Sequence variants of a minibinder against a GCN5-related N-acetyltransferase

The target was a GCN5-related N-acetyltransferase from Asticcacaulis.

Target sequence: MIRPATTADIAALTRIWEESVRAAYDFLSESDINFYRPYLLAGLMDGEVWVAEDDGAHAGFCVLAGDNTLAMLFIDPVHQRRGVGRALIAHACALRGPLIVEVNEQVTGNVTFYQKCGFAVTGRSDTDAAGNPYPIVFMAQ

Starting binder sequence: MIRVVGPPEEANRKLVERLRKLVEAGIDDGEDAEYLYRVIRTLAENFPVFREVYEEMKRRMAQ

Here is the predicted structure of the unmutated complex.
């Protein structure tokens, strides 16, 4: 089930982010995680946040920004490969039409996942928006 | 896949304001509250701008 987040969800969603990042973003140091955490929290508190629930548990979430930007998508590692990410993208697309996304190239399977969801590569940067040396693939539906 | 928007200092100041309001409204008991306390503590350890909200949280938790 997909629903809007509330303030009560923030702690659980932050935990999902941290666990997902530690599981899949093995190129990030602890210092990197600490650098990005304020941006995560700002997105959760100021953004349009949708939570996927599975059997009473938080399975994942996404954050929408601007007109059609999928700013964040994180799936609890224990719920991966159950279609939660695809369901959140479908929900966001129903709300905003074709989406755009920035994808960390170094996360194994990340670009392929978005391609299977109908996104095509539109560009690439050697650094992320903060200037850190983590390549970004730009993709659009 | 965290989209970074705006200068880090501006993002942090906006977050401080939001966190201050959350602390002032109160944080429920339980595992989620303990996790959020640790998150705020970690922020204050890494970014001086969060030290005031962390100290306010500690004051509110004291009996």
């Amino acid at each position: 089930m997909i629903r809007p987040a509330t303030t009560a969800d923030i702690a659980a969603l932050t935990r999902i982010w941290e666990e997902s990042v530690r599981a899949a973003y093995d190129f990030l140091s602890e210092s990197d995680i600490n650098f990005y955490r304020p941006y995560l929290l700002a997105g959760l508190m100021d953004g349009e946040v949708w939570v996927a629930e599975d059997d009473g548990a938080h399975a994942g979430f996404c954050v929408l920004a601007g007109d059609n930007t999928l700013a964040m998508l994180f799936i609890d590692p224990v719920h991966q490969r159950r279609g939660v990410g695809r369901a959140l993208i479908a929900h966001a697309c129903a709300l905003r039409g074709p989406l755009i996304v920035e994808v960390n190239e170094q996360v194994t399977g990340n670009v392929t996942f978005y391609q299977k969801c109908g996104f095509a590569v539109t560009g690439r940067s050697d650094t992320d928006a903060a200037g850190n040396p983590y390549p970004i693939v730009f993709m659009a539906q | 896949m965290i989209r970074v928007v705006g200068p880090p200092e501006e993002a942090n100041r906006k977050l401080v304001e939001r966190l201050r309001k959350l602390v002032e409204a109160g944080i429920d008991d339980g595992e989620d509250a303990e996790y959020l306390y640790r998150v705020i503590r970690t922020l204050a350890e890494n970014f001086p701008v969060f030290r005031e909200v962390y100290e306010e949280m500690k004051r509110r938790m004291a009996q």

All structures and effects on binding were predicted by computation, and none was measured in the laboratory.

1. The starting binder, the initial reference, was changed by L19K and L43K, and predicted binding was impaired. Both mutations put a charge in place of a leucine, in helix 1 and helix 2 respectively, which may have removed useful hydrophobic surface. Neither design could be placed reliably on the target, so contacts could not confirm this.

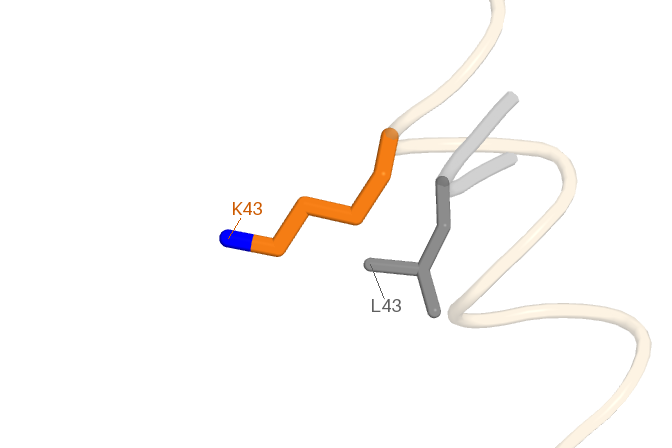
L43K, with the old binder laid onto the new pose, the old side chain gray and the new one orange; target residues, otherwise blue, are too distant to appear. The close-ups each come from a single predicted structure, whose polar contacts are dashed; the description keeps to bonds found in a majority of the models.

2. The D32Y, T42W candidate was predicted to bind less strongly than the reference. Helix 2 received large aromatic rings in place of small polar side chains. The bulk may have been hard to accommodate, but the binding mode was uncertain before and after.

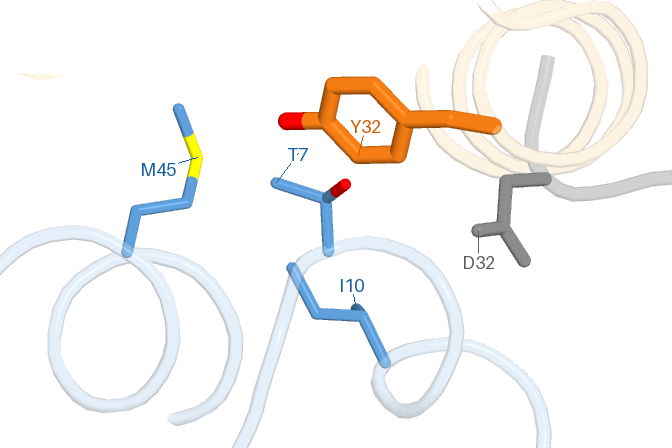
D32Y, with the old binder laid onto the new pose, near target T7, I10 and M45.

3. With R18K and T42D, predicted affinity stayed about level, and the reference was kept. Helix 1 retained its positive charge while helix 2 gained a negative one. Without a dependable pose, no contact could be assigned to either.

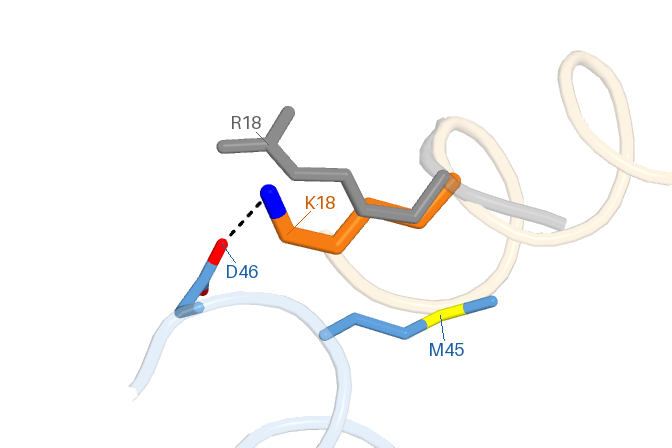
R18K beside target M45 and D46.

4. Combining R18K with Y35I loosened the binder's modelled hold. Y35I traded a hydroxyl-bearing ring in helix 2 for a branched aliphatic group. It was the likelier cause, since R18K had been tolerated in candidate 3, although the pose remained unresolved.

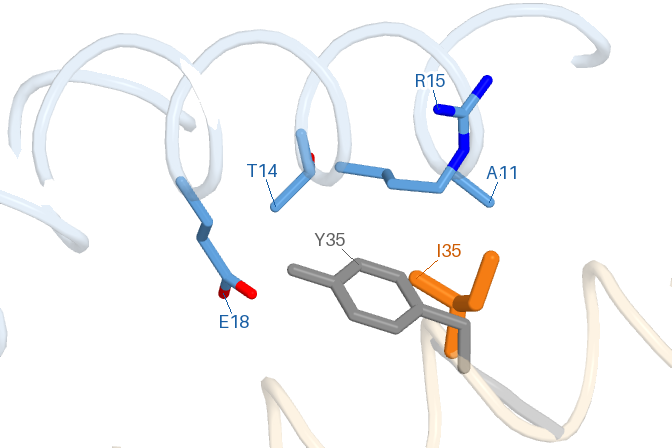
Y35I with target A11, T14, R15 and E18.

5. The binder received M1Q, V4M and V5I in its N-terminal loop and L15D in helix 1, and computed binding suffered. Positions 1 and 15 lost hydrophobic character, while 4 and 5 grew larger. No trustworthy contacts were available to separate these effects.

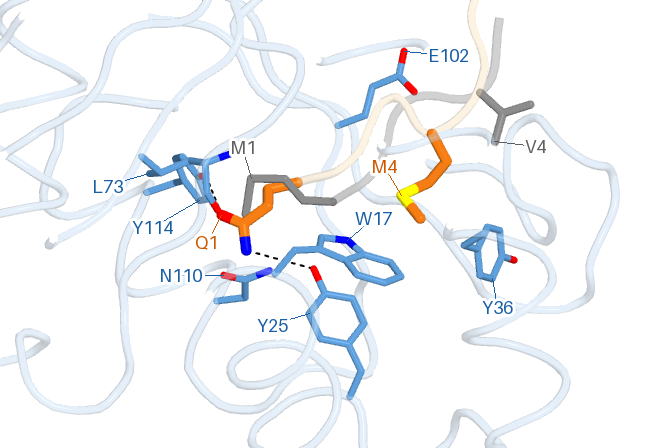
M1Q and V4M among target W17, Y25, Y36, L73, E102, N110 and Y114.

6. The L15W, D32F candidate was expected to bind more weakly than the reference. As in candidate 2, an aromatic ring at binder position 32 accompanied a loss, but again a tryptophan came with it, this time in helix 1. The placement was too uncertain to explain the result.

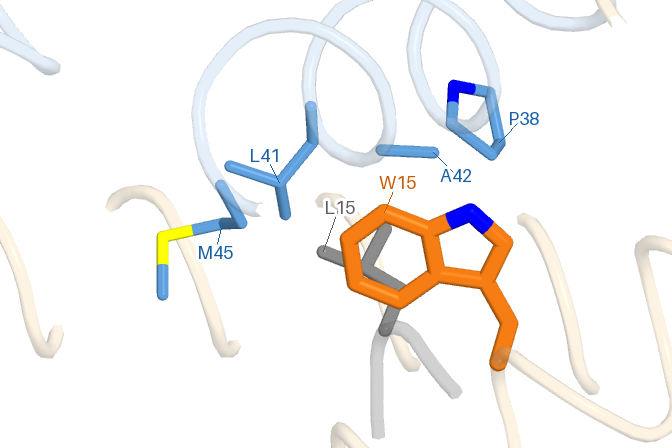
L15W near target P38, L41, A42 and M45.

7. With V4L and L36I, modelled affinity was roughly retained, and neither mutation was carried forward. These conservative exchanges, in the N-terminal loop and helix 2, preserved hydrophobic character and left the binding mode as unsettled as before.

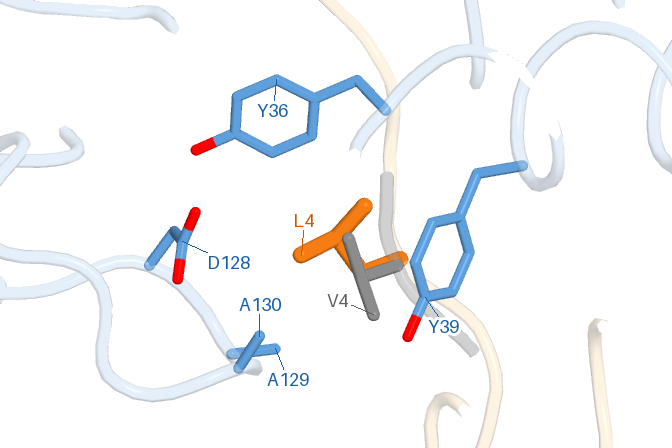
V4L with target Y36, Y39, D128, A129 and A130.

8. P8S and Y35E made the predicted hold neither appreciably tighter nor looser, so the reference stood. Helix 1 lost a rigid proline, and helix 2 exchanged a ring for a carboxylate. Losing binder Y35 therefore did not always bring a net loss among these poorly placed designs.

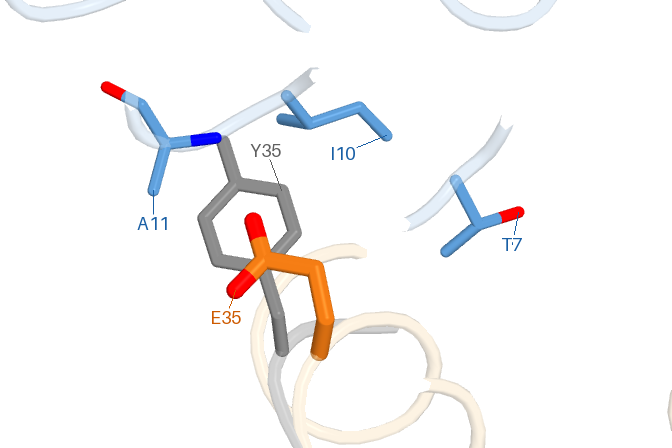
Y35E, with the old binder laid onto the new pose, near target T7, I10 and A11.

9. The binder was changed by M1L, I2V, G6D and R18K, and predicted binding was greatly enhanced. A well-defined pose emerged for the first time. In the binder's loop, L1 nestled among target W17, V21, Y25, L28 and Y36 and made a backbone hydrogen bond to W17. Binder V2 met target W17, Y36, Y39, L40 and M72, while binder D6 made a backbone hydrogen bond to target Y39. On helix 1, K18 lay against target M45 and formed a salt bridge with target D46. Hydrophobic side chains in an aromatic-rich pocket and a complementary charge pair plausibly helped, but no mutation could be credited alone. All four entered the new reference.

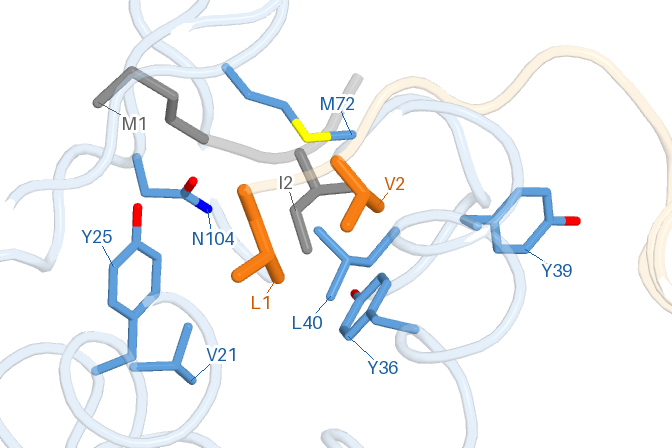
M1L and I2V among target V21, Y25, Y36, Y39, L40, M72 and N104.

10. The L1F, D32T candidate was predicted to bind less strongly than the reference and was set aside. Binder F1 touched the same pocket residues as leucine but lacked the backbone hydrogen bond to target W17. In helix 2, D32 had rested against target A11, whereas T32 hydrogen-bonded to the backbone of target A8. Either change could have been responsible.

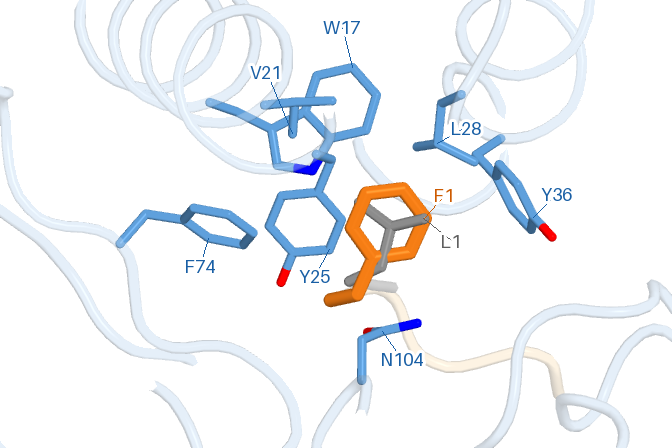
L1F among target W17, V21, Y25, L28, Y36, F74 and N104.

11. With L1F and A11V, predicted affinity improved greatly, and this candidate became the reference. Binder F1 again gave up the hydrogen bond to target W17, but it kept leucine's other contacts and now reached target F74. On helix 1, A11 had touched target Y39, and V11 added target P38. Binder V4 also gained contact with target Y36. Fuller hydrophobic packing probably contributed. The contrast with candidate 10 showed how much the outcome of L1F depended on the accompanying mutation.

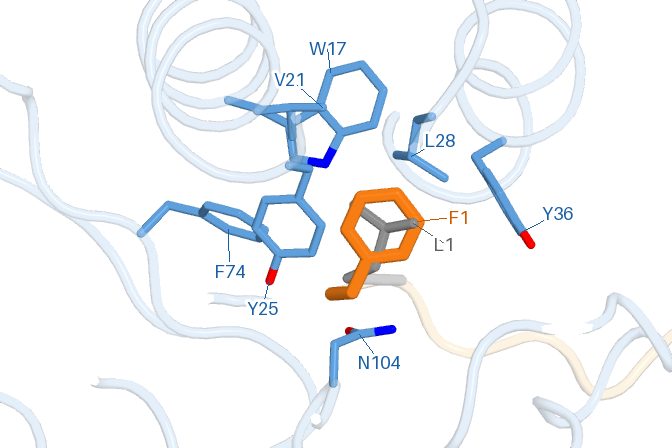
L1F with target W17, V21, Y25, L28, Y36, F74 and N104.

12. F1M and L22I made the modelled hold far looser. Binder M1 kept target Y25, L28 and Y36 and reached N104, but lost W17, V21 and F74. On helix 1, position 22 shifted from target M45 to T7, while binder L15 picked up M45. Binder V2 and R3 lost target W17 and A65, respectively. A flexible methionine may have seated the loop less well than the ring.

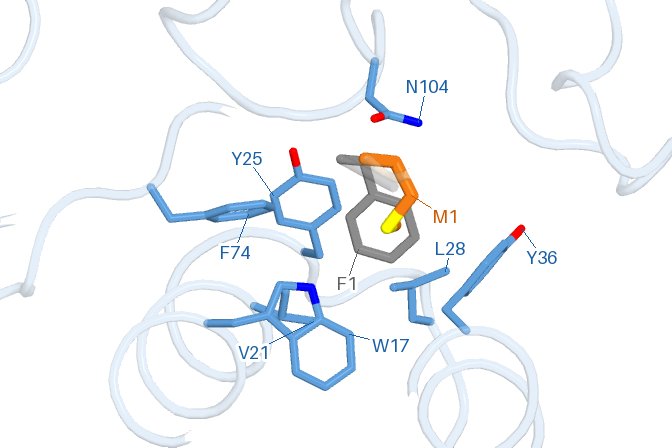
F1M among target W17, V21, Y25, L28, Y36, F74 and N104.

13. The binder was changed by F1M and V49E, and computed binding was severely impaired. Binder M1 again lost target W17, V21 and F74, this time making a backbone hydrogen bond to N104. Binder V2, R3 and L22 parted from target W17, A65 and M45, respectively. Position 49, in helix 3, had no lasting target contact in either form, which pointed to F1M as the likely shared cause in this candidate and the previous one.

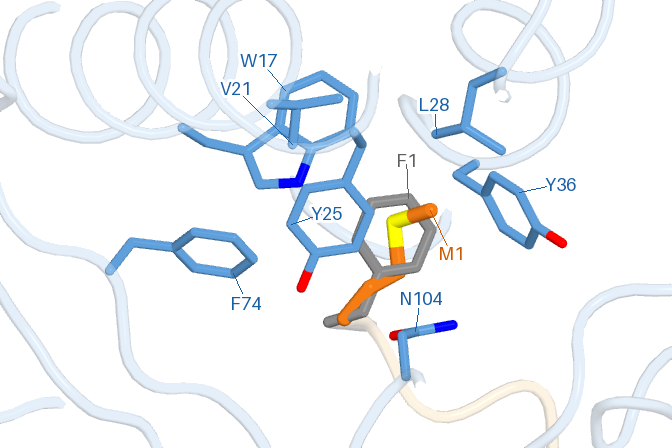
F1M with target W17, V21, Y25, L28, Y36, F74 and N104.

14. The F1P, P8A candidate was predicted to bind far less strongly than the reference. Proline kept none of the pocket contacts of binder F1, and neighboring V2 lost target W17, Y36 and Y39. On helix 1, P8 had leaned on target F35, whereas A8 only grazed target Y39. A new salt bridge between binder D32 and target R15 did not compensate for what appeared to be the loss of the loop's anchor.

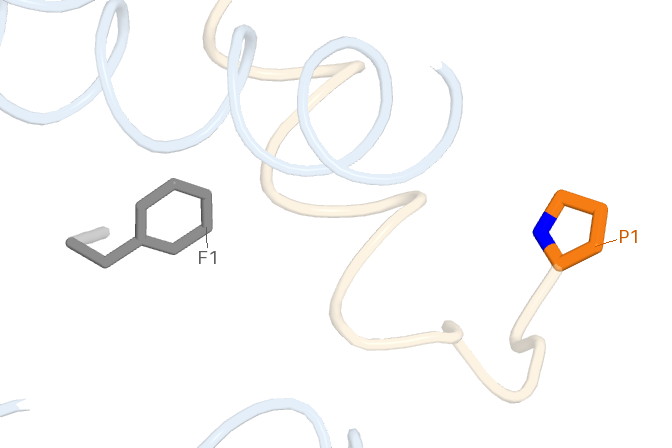
F1P, with the old binder laid onto the new pose and no target residue near enough to draw.

15. With L19I and T42E, predicted affinity fell sharply. On helix 1, L19 had sat against target M45, but I19 scarcely reached it, and binder L22 lost it too. On helix 2, T42 had brushed target N34 and R37, while E42 brushed only R37. Binder V39 gained target T14 and L41 as binder D32 left target A11. Isoleucine's branching near the backbone may have spoiled the fit around target M45, although T42E could also have contributed.

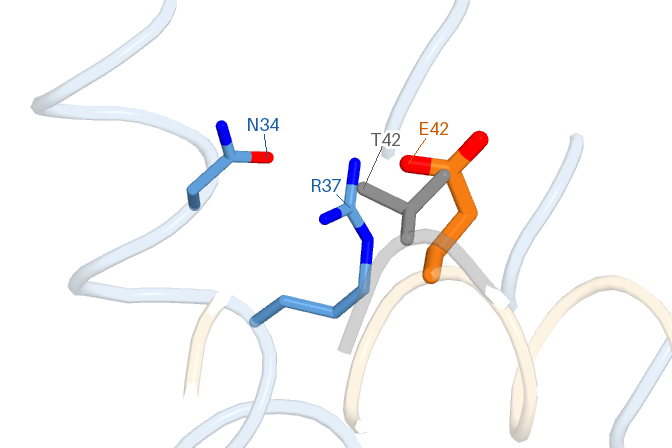
T42E beside target N34 and R37.

16. D6M and K18H loosened the computed hold. Binder position 6 kept its backbone hydrogen bond to target Y39. Binder H18 still touched target M45 and D46, but a hydrogen bond replaced lysine's salt bridge, and binder L22 lost M45. A shorter, mostly neutral histidine probably suited the acidic partner less well. New salt bridges from binder K14 to target D46 and from binder D32 to target R15 did not offset the loss.

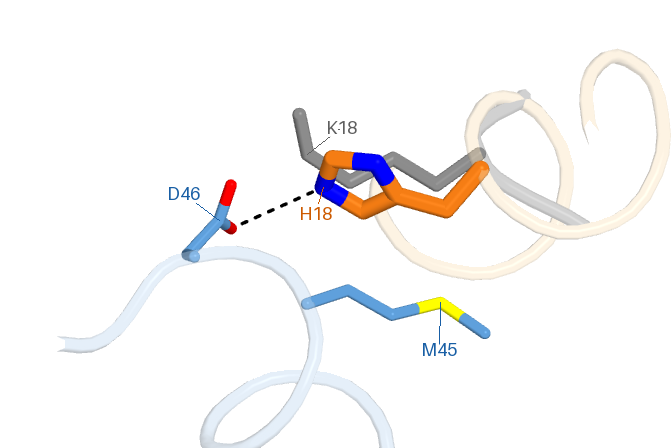
K18H beside target M45 and D46.

17. The binder was changed by D6G and G30P, and predicted binding was enhanced, making this the reference. The restored glycine kept the backbone hydrogen bond to target Y39, which evidently needed no particular side chain. Position 30, in helix 2, had no persistent target contact before or after, and binder V4 lost target Y36. The contacts did not explain the gain, though proline may have stiffened the binder locally.

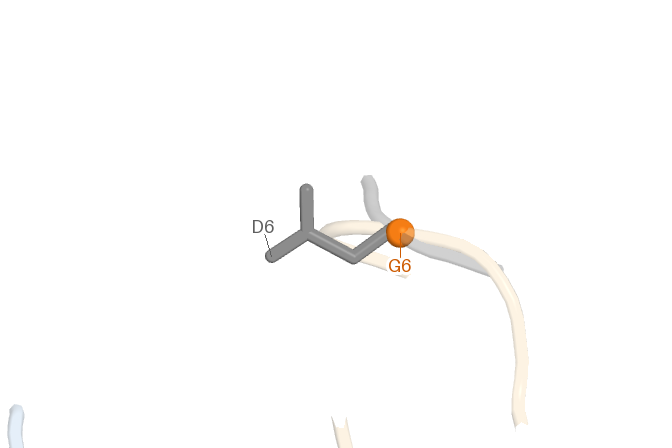
D6G, with no target residue near enough to draw.

18. The F1L, L15Y candidate was expected to bind far less strongly than the reference. Binder L1 kept the ring's pocket partners and regained the backbone hydrogen bond to target W17. On helix 1, L15 had covered target P38 and L41, whereas Y15 lay against target A42, M45 and D46 and hydrogen-bonded to D46. Binder L22 lost target M45. The tyrosine may have disturbed the helix's packing, and leucine may have filled the pocket less fully, but the effects were not separated.

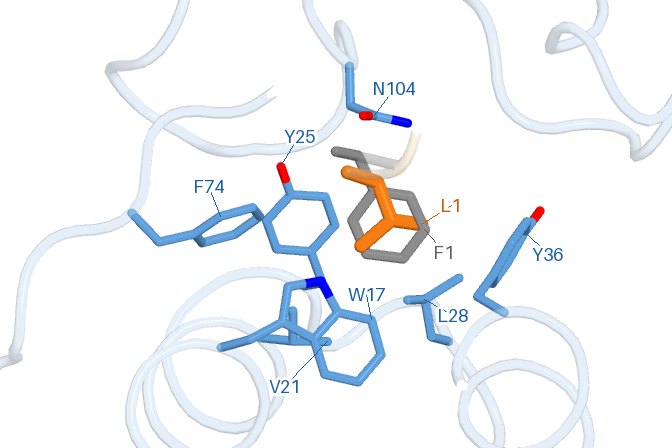
F1L among target W17, V21, Y25, L28, Y36, F74 and N104.

The best design overall was candidate 17, which differed from the start by M1F, I2V, A11V, R18K and G30P. It had a confidently modelled interface and was predicted to bind far better than the starting binder.

Final binder sequence: FVRVVGPPEEVNRKLVEKLRKLVEAGIDDPEDAEYLYRVIRTLAENFPVFREVYEEMKRRMAQ

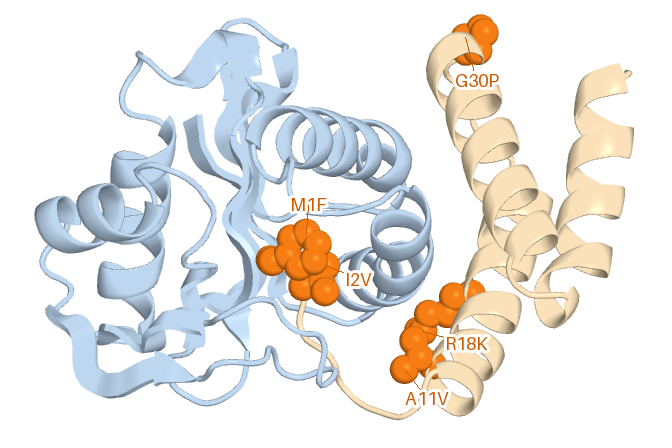
The final complex, with the target pale blue, the binder pale orange and side chains that differ from the start as orange spheres.

The predictions favored a hydrophobic anchor at the binder's N terminus. The best designs placed phenylalanine at position 1 among target W17, V21, Y25, L28 and Y36, with valine at position 2 extending to target Y39, L40 and M72. In the final loop, binder R3 met target A65 and A71, and binder V4 met target Y39, A129 and A130. Glycine sufficed at position 6, where the hydrogen bond came from the backbone.

Along helix 1, the predictions favored aliphatic side chains and a positive charge: V11 against target Y39, L15 against target P38 and L41, L19 and L22 against target M45, and K18 paired with target D46. On helix 2, D32 and Y35 rested on target A11, and Y35 also touched target T14 and R15 and hydrogen-bonded to target E18. Binder N12, L43 and F47 gathered around target P38, and binder N46 met target N34, although none of these contacts was tested alone.

The changes to avoid, each seen only alongside other mutations, were methionine or proline at binder position 1, large rings or aspartate at 15, histidine at 18, isoleucine or lysine at 19, and replacements for D32. Extra hydrogen bonds and salt bridges did not rescue predicted binding in candidates that lost hydrophobic packing in the target's W17 pocket or around its M45.